Side-chain swaps in a nanobody against L-ectoine synthase

The starting design is a 121-residue nanobody that meets its target, L-ectoine synthase from Planctomycetota, with all three CDRs and a little framework. Every structure here, like every gain, loss or tie, is a computational estimate rather than a measurement.

Starting nanobody: QVQLQESGGGLVQPGGSLRLSCAASGFTFSDFSMYWVRQAPEKGLEWVSVIRDDGTRKYYADSVKGRFTVSRDNAKNTLYLQMNSLKPEDAAQYYCAKEVDEDDPFLKDVRGQGTQVTVSS

Target: MPTATRGYLVRRAADAPTVPCPCGDSTRILTAADGAPLSLHVTSIRDAVRHYHRETTEVYYILSGTGKMELNGDWVDVEAGTVLWVEPGTRHRLVSKTGVTTVVVALPAFNPEDEFFD

Co-folded model of the target and the binder:
């Protein structure tokens, strides 16, 4: 059982499920199922389909690799230590030939029904 | 020059099947993920499917999951979409698209001219 009655939760990425997604592989360490107000995934990305959210804010923190992030038609280089703050409505995708590993925090927690394409 | 050419569209009855092909040239096909997107009249583009460069990972929009299968033949530089159990809402112009090349100074989206799929009602 989770340790929520202690006022905290400790979970290691190695013990969290990794699931395939359109962007790559996502290790889902903290999720809505935990009752958390946000989610935290570690995601390995080679190429993501451009999309946006209507309700969700995302923060990316690049752990390793290099690539380019499209943000509403603008492209920025990313590398380890880069933070990207993505508000609802912002069309975005990350591309990388060699792969990027990033923390992705979603507030509120990741909801697959809050993902739109155009 | 990067070129993508779709084929295999046509008229089919509901419940029928079609297989789309996309011939690719002008780039190292096996280095890039490939996509299928579609556009119905007066609608925006809808993502349909993606297949990674080595063909081992495939993803589908919820609207087509279980009915469509994406595949690629890297030796023939060809992308495929097998469409089964077609519905009237699948009628659209279908395009194949290439993963954006981060080394391209213009970072261009590349897609073909498209192939029309029509499902008789």
């Amino acid at each position: 059982m989770p340790t929520a009655t202690r006022g905290y939760l400790v979970r290691r990425a190695a013990d969290a499920p990794t699931v395939p997604c359109p962007c790559g592989d996502s290790t889902r360490i903290l999720t809505a199922a935990d009752g958390a107000p946000l989610s935290l995934h570690v995601t390995s990305i080679r190429d993501a389909v451009r999309h946006y959210h209507r309700e969700t804010t995302e923060v990316y923190y690049i752990l390793s690799g290099t690539g380019k992030m499209e943000l509403n038609g603008d492209w920025v280089d990313v590398e380890a230590g880069t933070v990207l703050w993505v508000e609802p409505g912002t069309r975005h995708r990350l591309v990388s030939k060699t792969g990027v590993t990033t923390v992705v925090v979603a507030l509120p927690a990741f909801n697959p029904e809050d993902e739109f394409f155009d | 020059q990067v070129q993508l050419q779709e084929s295999g569209g046509g008229l089919v009855q509901p419940g029928g099947s079609l297989r789309l092909s996309c011939a690719a040239s002008g780039f190292t096909f096996s280095d890039f993920s490939m996509y299928w997107v579609r556009q119905a009249p007066e609608k925006g583009l809808e993502w349909v499917s993606v297949i990674r460069d080595d063909g081992t990972r495939k993803y589908y929009a919820d609207s087509v999951k279980g009915r469509f299968t994406v595949s690629r033949d890297n030796a023939k530089n060809t992308l495929y979409l097998q469409m089964n159990s077609l519905k009237p809402e699948d009628a659209a112009q279908y395009y194949c698209a290439k993963e954006v090349d981060e080394d391209d100074p213009f970072l261009k989206d590349v897609r073909g001219q498209g192939t029309q799929v029509t499902v008789s009602s």

Numbering runs sequentially along each chain, with no antibody scheme. The binder's CDR2 lies along target residues Pro20 to Asp25, with framework Trp47 against target Pro22, Val49 and Phe117. Binder Tyr35 and Glu99 meet target Asp47. The rest of CDR3 covers target Lys68 and Trp75 and forms salt bridges with target Arg93 and Lys97. Each candidate is built from and compared with the parent, meaning the best design so far.

1. Y59F+V100W gives a large predicted loss. In the parent, binder Tyr59 rests on target Pro20 and Cys21, and binder Val100 on target Trp75. The candidate cannot be placed reliably, so contacts don't show whether the missing hydroxyl or the bulky indole is responsible.

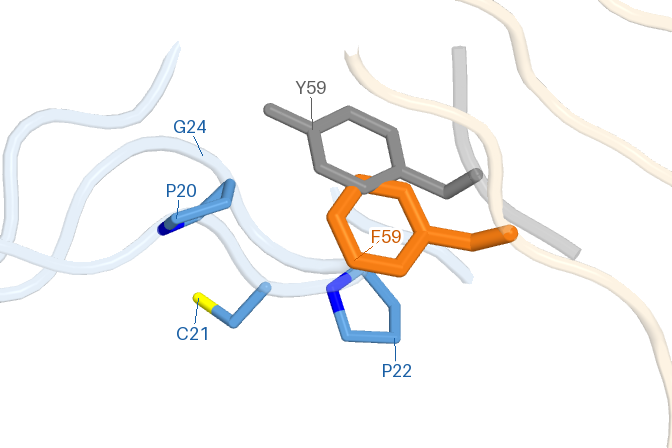
Y59F beside target Pro20, Cys21 and Pro22, with the old side chain gray, the new one orange and target residues blue. Each close-up shows one of several predicted models, with close polar atoms joined by dashes; some don't hold up in repeat predictions, and the text doesn't count them.

2. With S33D+Y59R, computed binding goes down. Binder Ser33, in CDR1, grazes target Asp47, so an aspartate there may be repelled, while arginine replaces an aromatic ring beside target Pro20. Both explanations are tentative because the new pose is uncertain.

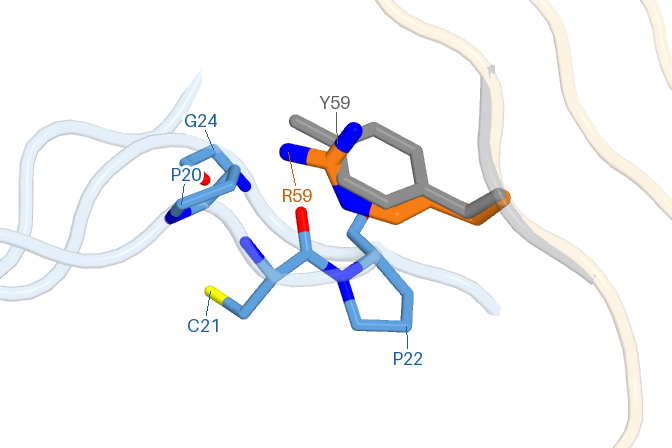
Y59R overlaid on the parent's pose, near target Pro20, Cys21 and Pro22.

3. D101G+E102W is expected to be a much weaker binder. In the parent's CDR3, Asp101 pairs with target Lys97, while Glu102 lies against target Lys68 and hydrogen-bonds to the Lys97 backbone. No dependable pose emerges, but removing two acids beside two lysines plausibly spoils the charge match.

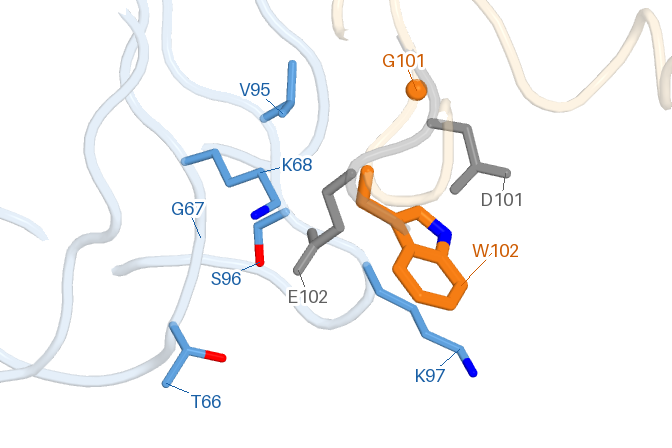
D101G and E102W with target Lys68, Val95 and Lys97.

4. D53S+E99Q brings a predicted gain and becomes the parent. Binder Ser53 gives up the salt bridge to target Arg46. Binder Gln99 still leans on target Asp47, but as a neutral amide, and relief of the acid-acid repulsion probably outweighs the lost bridge, though neither swap is tested alone. Elsewhere, binder Val50 picks up target Val49 and binder Trp47 leaves target Pro22.

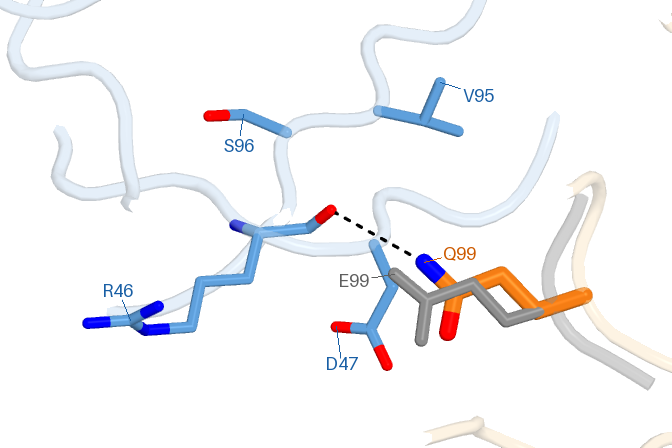
E99Q with target Arg46, Asp47 and Val95.

5. Computed binding goes down with S33Y+R52F. Binder Ser33 now hydrogen-bonds to target Asp47, and binder Arg52 adds a salt bridge to it, plus bonds to the Pro22 and Asp47 backbones. Tyrosine offers only packing against Asp47, and phenylalanine just brushes target Cys21 and Pro22, so polar bonds seem to be traded for little.

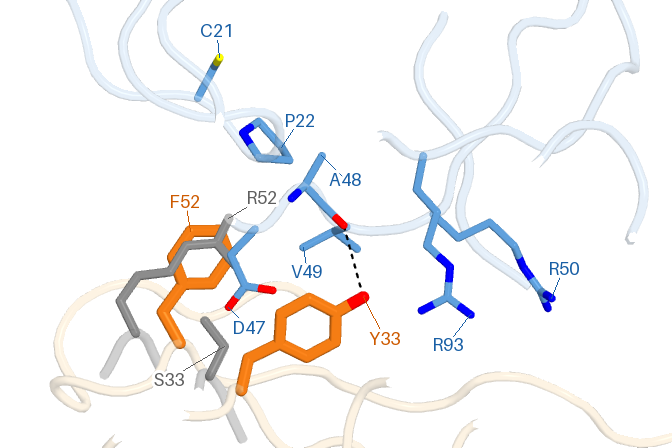
S33Y and R52F with target Cys21, Pro22 and Asp47.

6. R52M+T56I makes computed binding go up, and both swaps carry forward. Binder Met52 also forfeits the arginine's bonds, but it settles against target Pro22 and Val49, a nonpolar patch that a flexible chain may fit better than a rigid ring. Position 56 has no lasting target contact before or after. Binder Ser33 and Arg57 gain backbone-mediated bonds to target Asp47 and Cys21 respectively, while binder Tyr35 and Trp47 leave target Val49.

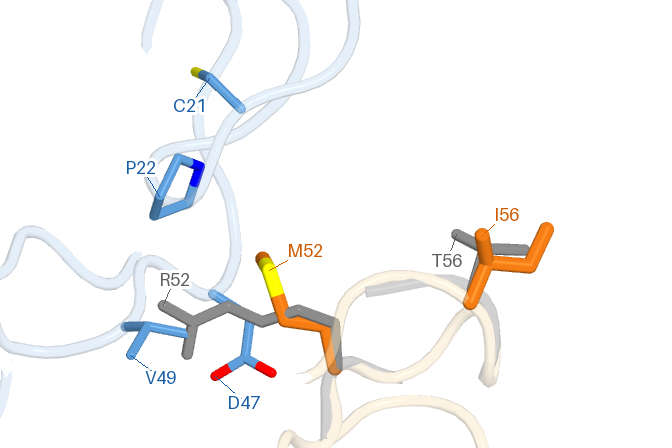
R52M and T56I near target Pro22, Asp47 and Val49, with the old binder overlaid on the new pose.

7. M52R+R57S is a predicted loss. The restored binder Arg52 bonds to the target Asp47 backbone but lacks methionine's packing. Binder Ser57, probably too short, loses arginine's hold on target Pro20 and the Cys21 and Gly24 backbones. Hydrogen bonds from binder Ser33 and Gln99 disappear too.

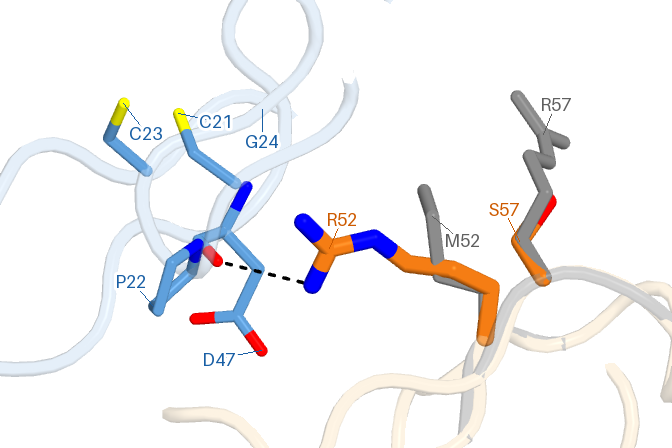
M52R and R57S near target Cys21, Pro22, Gly24 and Asp47, with the old binder overlaid on the new pose.

8. V100P+E102D is expected to be a stronger binder and takes over as parent. Binder Pro100 keeps target Trp75 but drops valine's contacts with Arg93 and Val95. The shorter Asp102 retains glutamate's contacts and adds target Gly67, Val95 and Ser96, although binder Asp101 loses its bridge to target Lys97. A snugger acid and a stiffer loop could each contribute.

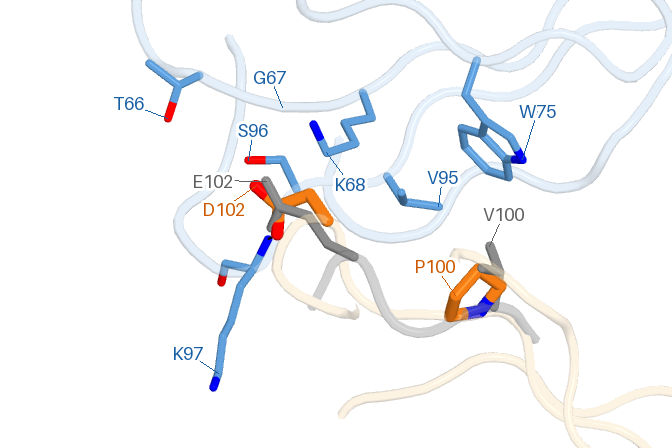
V100P and E102D with target Lys68, Trp75, Val95 and Lys97.

9. For F32K+G55E, computed binding goes down sharply. In the parent, Phe32 only skims target Asp47 and Gly55 has no stable target contact. The candidate's placement is unreliable, and the contacts don't explain the drop. Glycine can adopt backbone angles that other residues resist, so the CDR2 turn may suffer.

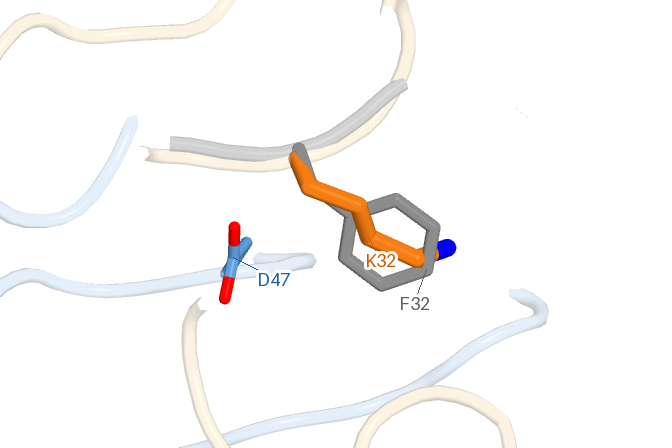
F32K overlaid on the parent's pose, beside target Asp47.

10. R57Q+Y59I produces a large predicted loss. The parent's Arg57 bonds to the target backbone at Cys21 and Gly24, and its Tyr59 now lies against target Pro22 and Phe117. A shorter amide and a branched aliphatic chain may replace neither, though there is no trustworthy pose to check.

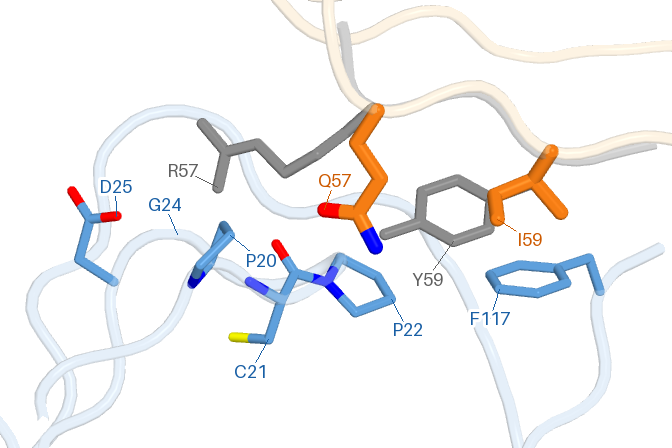
R57Q and Y59I overlaid on the parent's pose, near target Cys21, Pro22, Gly24 and Phe117.

11. V50Y+L107F leaves computed binding about level, so the parent stays. Binder Tyr50 touches target Val49 as valine does. Binder Phe107 covers target Lys68 and Trp75 like leucine, but without its backbone hydrogen bond to Trp75. The larger rings appear to fit without finding new partners.

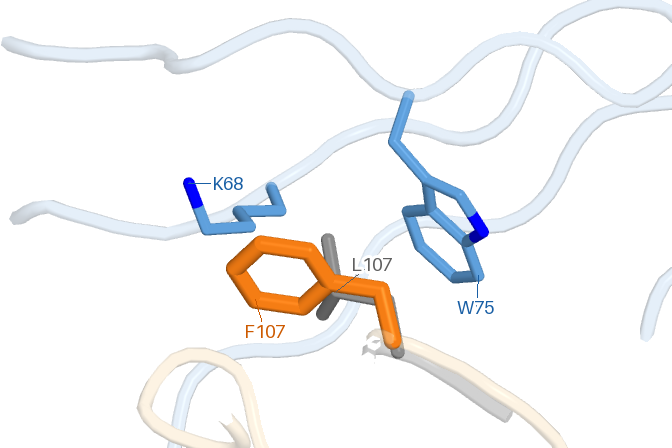
L107F with target Lys68 and Trp75.

12. Q99G+L107I is expected to bind far more weakly. The parent's Gln99 hydrogen-bonds to target Asp47, Arg93 and the Ala48 backbone, and glycine has no side chain for that job. Isoleucine's earlier branching might also disturb the fit at target Trp75. The pose is unresolved, and either swap could matter.

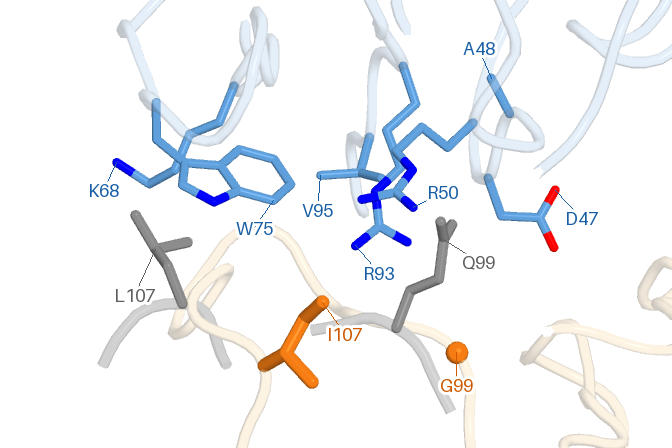
Q99G and L107I with target Asp47, Ala48, Trp75 and Arg93.

13. R57I+D109Q sends computed binding steeply down. Isoleucine's side chain cannot supply binder Arg57's hydrogen bonds, and glutamine lacks the charge for binder Asp109's salt bridge with target Arg93. No clear pose is found, perhaps because both CDR2 and CDR3 lose an anchor.

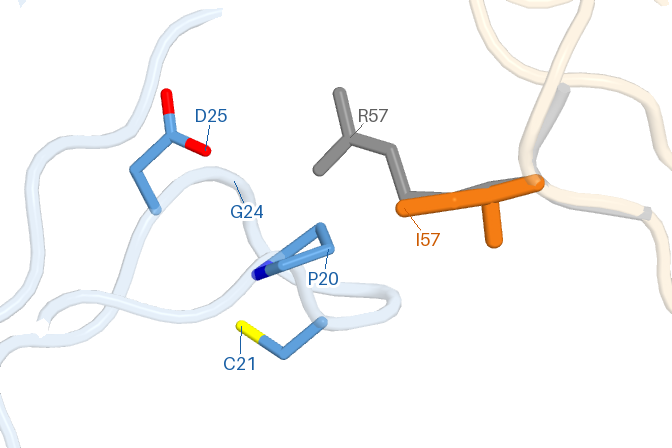
R57I overlaid on the parent's pose, near target Pro20, Cys21, Gly24 and Asp25.

14. Y59I+D109Q is a large predicted loss, with no settled pose. It removes the binder's ring from target Pro22 and Phe117 along with the bridge to target Arg93. Each swap has now appeared in two heavy losses, but never alone, so the blame cannot be divided.

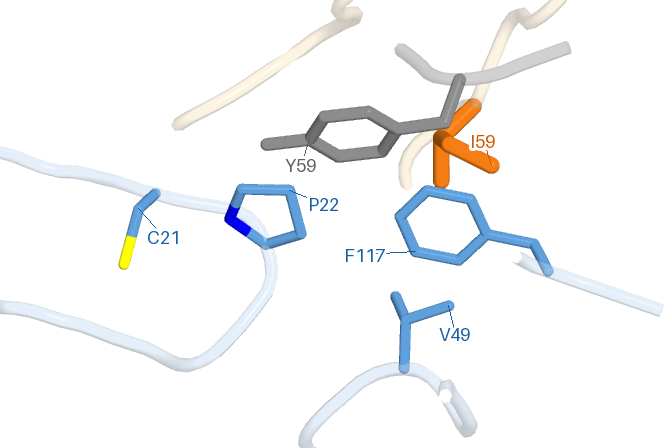
Y59I with target Pro22, Val49 and Phe117.

15. With F32K+F106E, computed binding goes up, giving a new parent. Binder Lys32 turns a glancing contact with target Asp47 into packing and a salt bridge, while position 106 has no persistent target contact either way. The charge pair is the likeliest cause, which suggests that G55E is the trouble in candidate 9, although F106E may help indirectly.

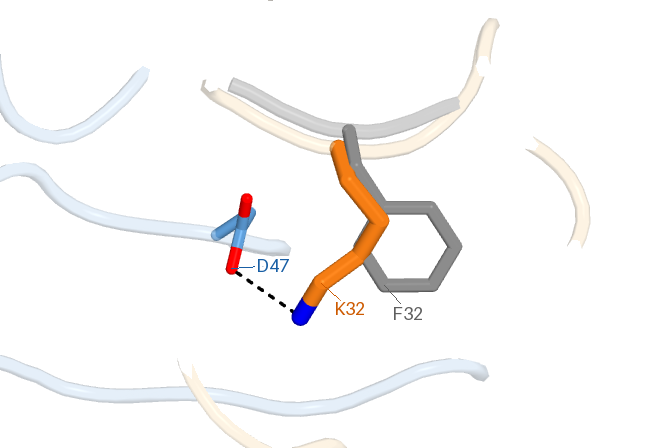
F32K beside target Asp47.

16. Y59K+D102M is expected to be a weaker binder. Binder Lys59 still reaches target Pro22 and Phe117, though a slim chain may cover them less well than a ring. Binder Met102 loses target Val95 and the bond to the Lys97 backbone, and brings no negative charge to the nearby lysines. Binder Gln99 and Asp101 also lose some packing.

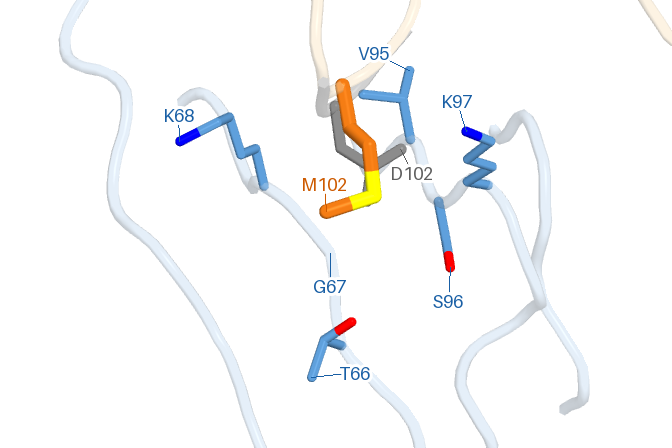
D102M with target Gly67, Lys68, Val95 and Lys97.

17. S33K+L107W leads to a large predicted loss. The parent's small Ser33 sits close enough to target Asp47 for backbone hydrogen bonds, and its Leu107 fits against target Lys68 and Trp75. Either larger replacement could crowd its site, but the candidate's pose is too uncertain to tell.

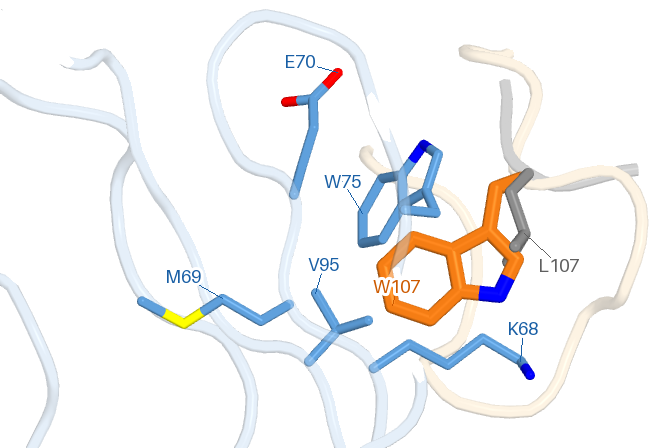
L107W overlaid on the parent's pose, near target Lys68, Glu70 and Trp75.

18. Computed binding goes far down with K32Q+P100M. Binder Gln32 hardly reaches target Asp47 and loses the salt bridge, while binder Met100 keeps target Trp75 but gives up proline's rigidity. Binder Gln99 also loses its packing against Asp47, and polar contacts regained by binder Ser33 and Asp101 don't compensate. This supports a role for Lys32's charge without isolating it.

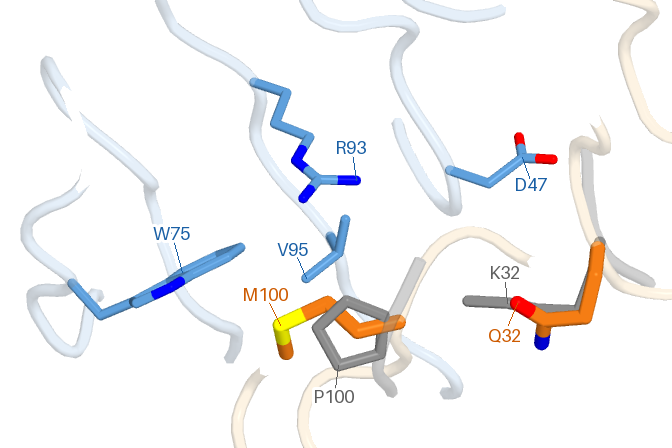
K32Q and P100M with target Asp47, Trp75, Arg93 and Val95.

The best design overall is candidate 15, which carries F32K+R52M+D53S+T56I+E99Q+V100P+E102D+F106E. It has a confidently modelled interface and is expected to be a much stronger binder than the start.

Final nanobody: QVQLQESGGGLVQPGGSLRLSCAASGFTFSDKSMYWVRQAPEKGLEWVSVIMSDGIRKYYADSVKGRFTVSRDNAKNTLYLQMNSLKPEDAAQYYCAKQPDDDDPELKDVRGQGTQVTVSS

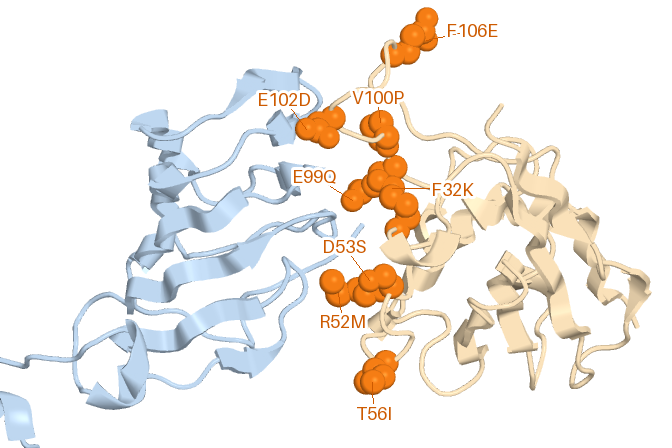
The whole final complex, with the target pale blue, the binder pale orange and side chains that differ from the start as orange spheres.

Because the swaps come in pairs, preferences at single positions are inferences. Around target Asp47, the predictions favor a positive charge at binder position 32, a small serine at 33 and a neutral amide at 99 that also bonds to target Arg93. For the nonpolar patch of target Pro22, Val49 and Phe117, they favor a flexible methionine at binder position 52, alongside Trp47, Val50 and Tyr59. Binder Arg57 holds the neighboring target backbone and pairs with target Asp25.

Facing target Lys68, Arg93 and Lys97, the predictions favor an acidic CDR3, with aspartates at 101, 102, 103 and 109. Target Trp75 is covered by a compact proline at binder position 100 and leucine at 107, where phenylalanine also appears tolerated. The predictions argue against putting acids next to target Asp47, stripping them from beside the target's basic residues, adding bulk at binder positions 33 or 100, and replacing binder Gly55, Arg57 or Tyr59.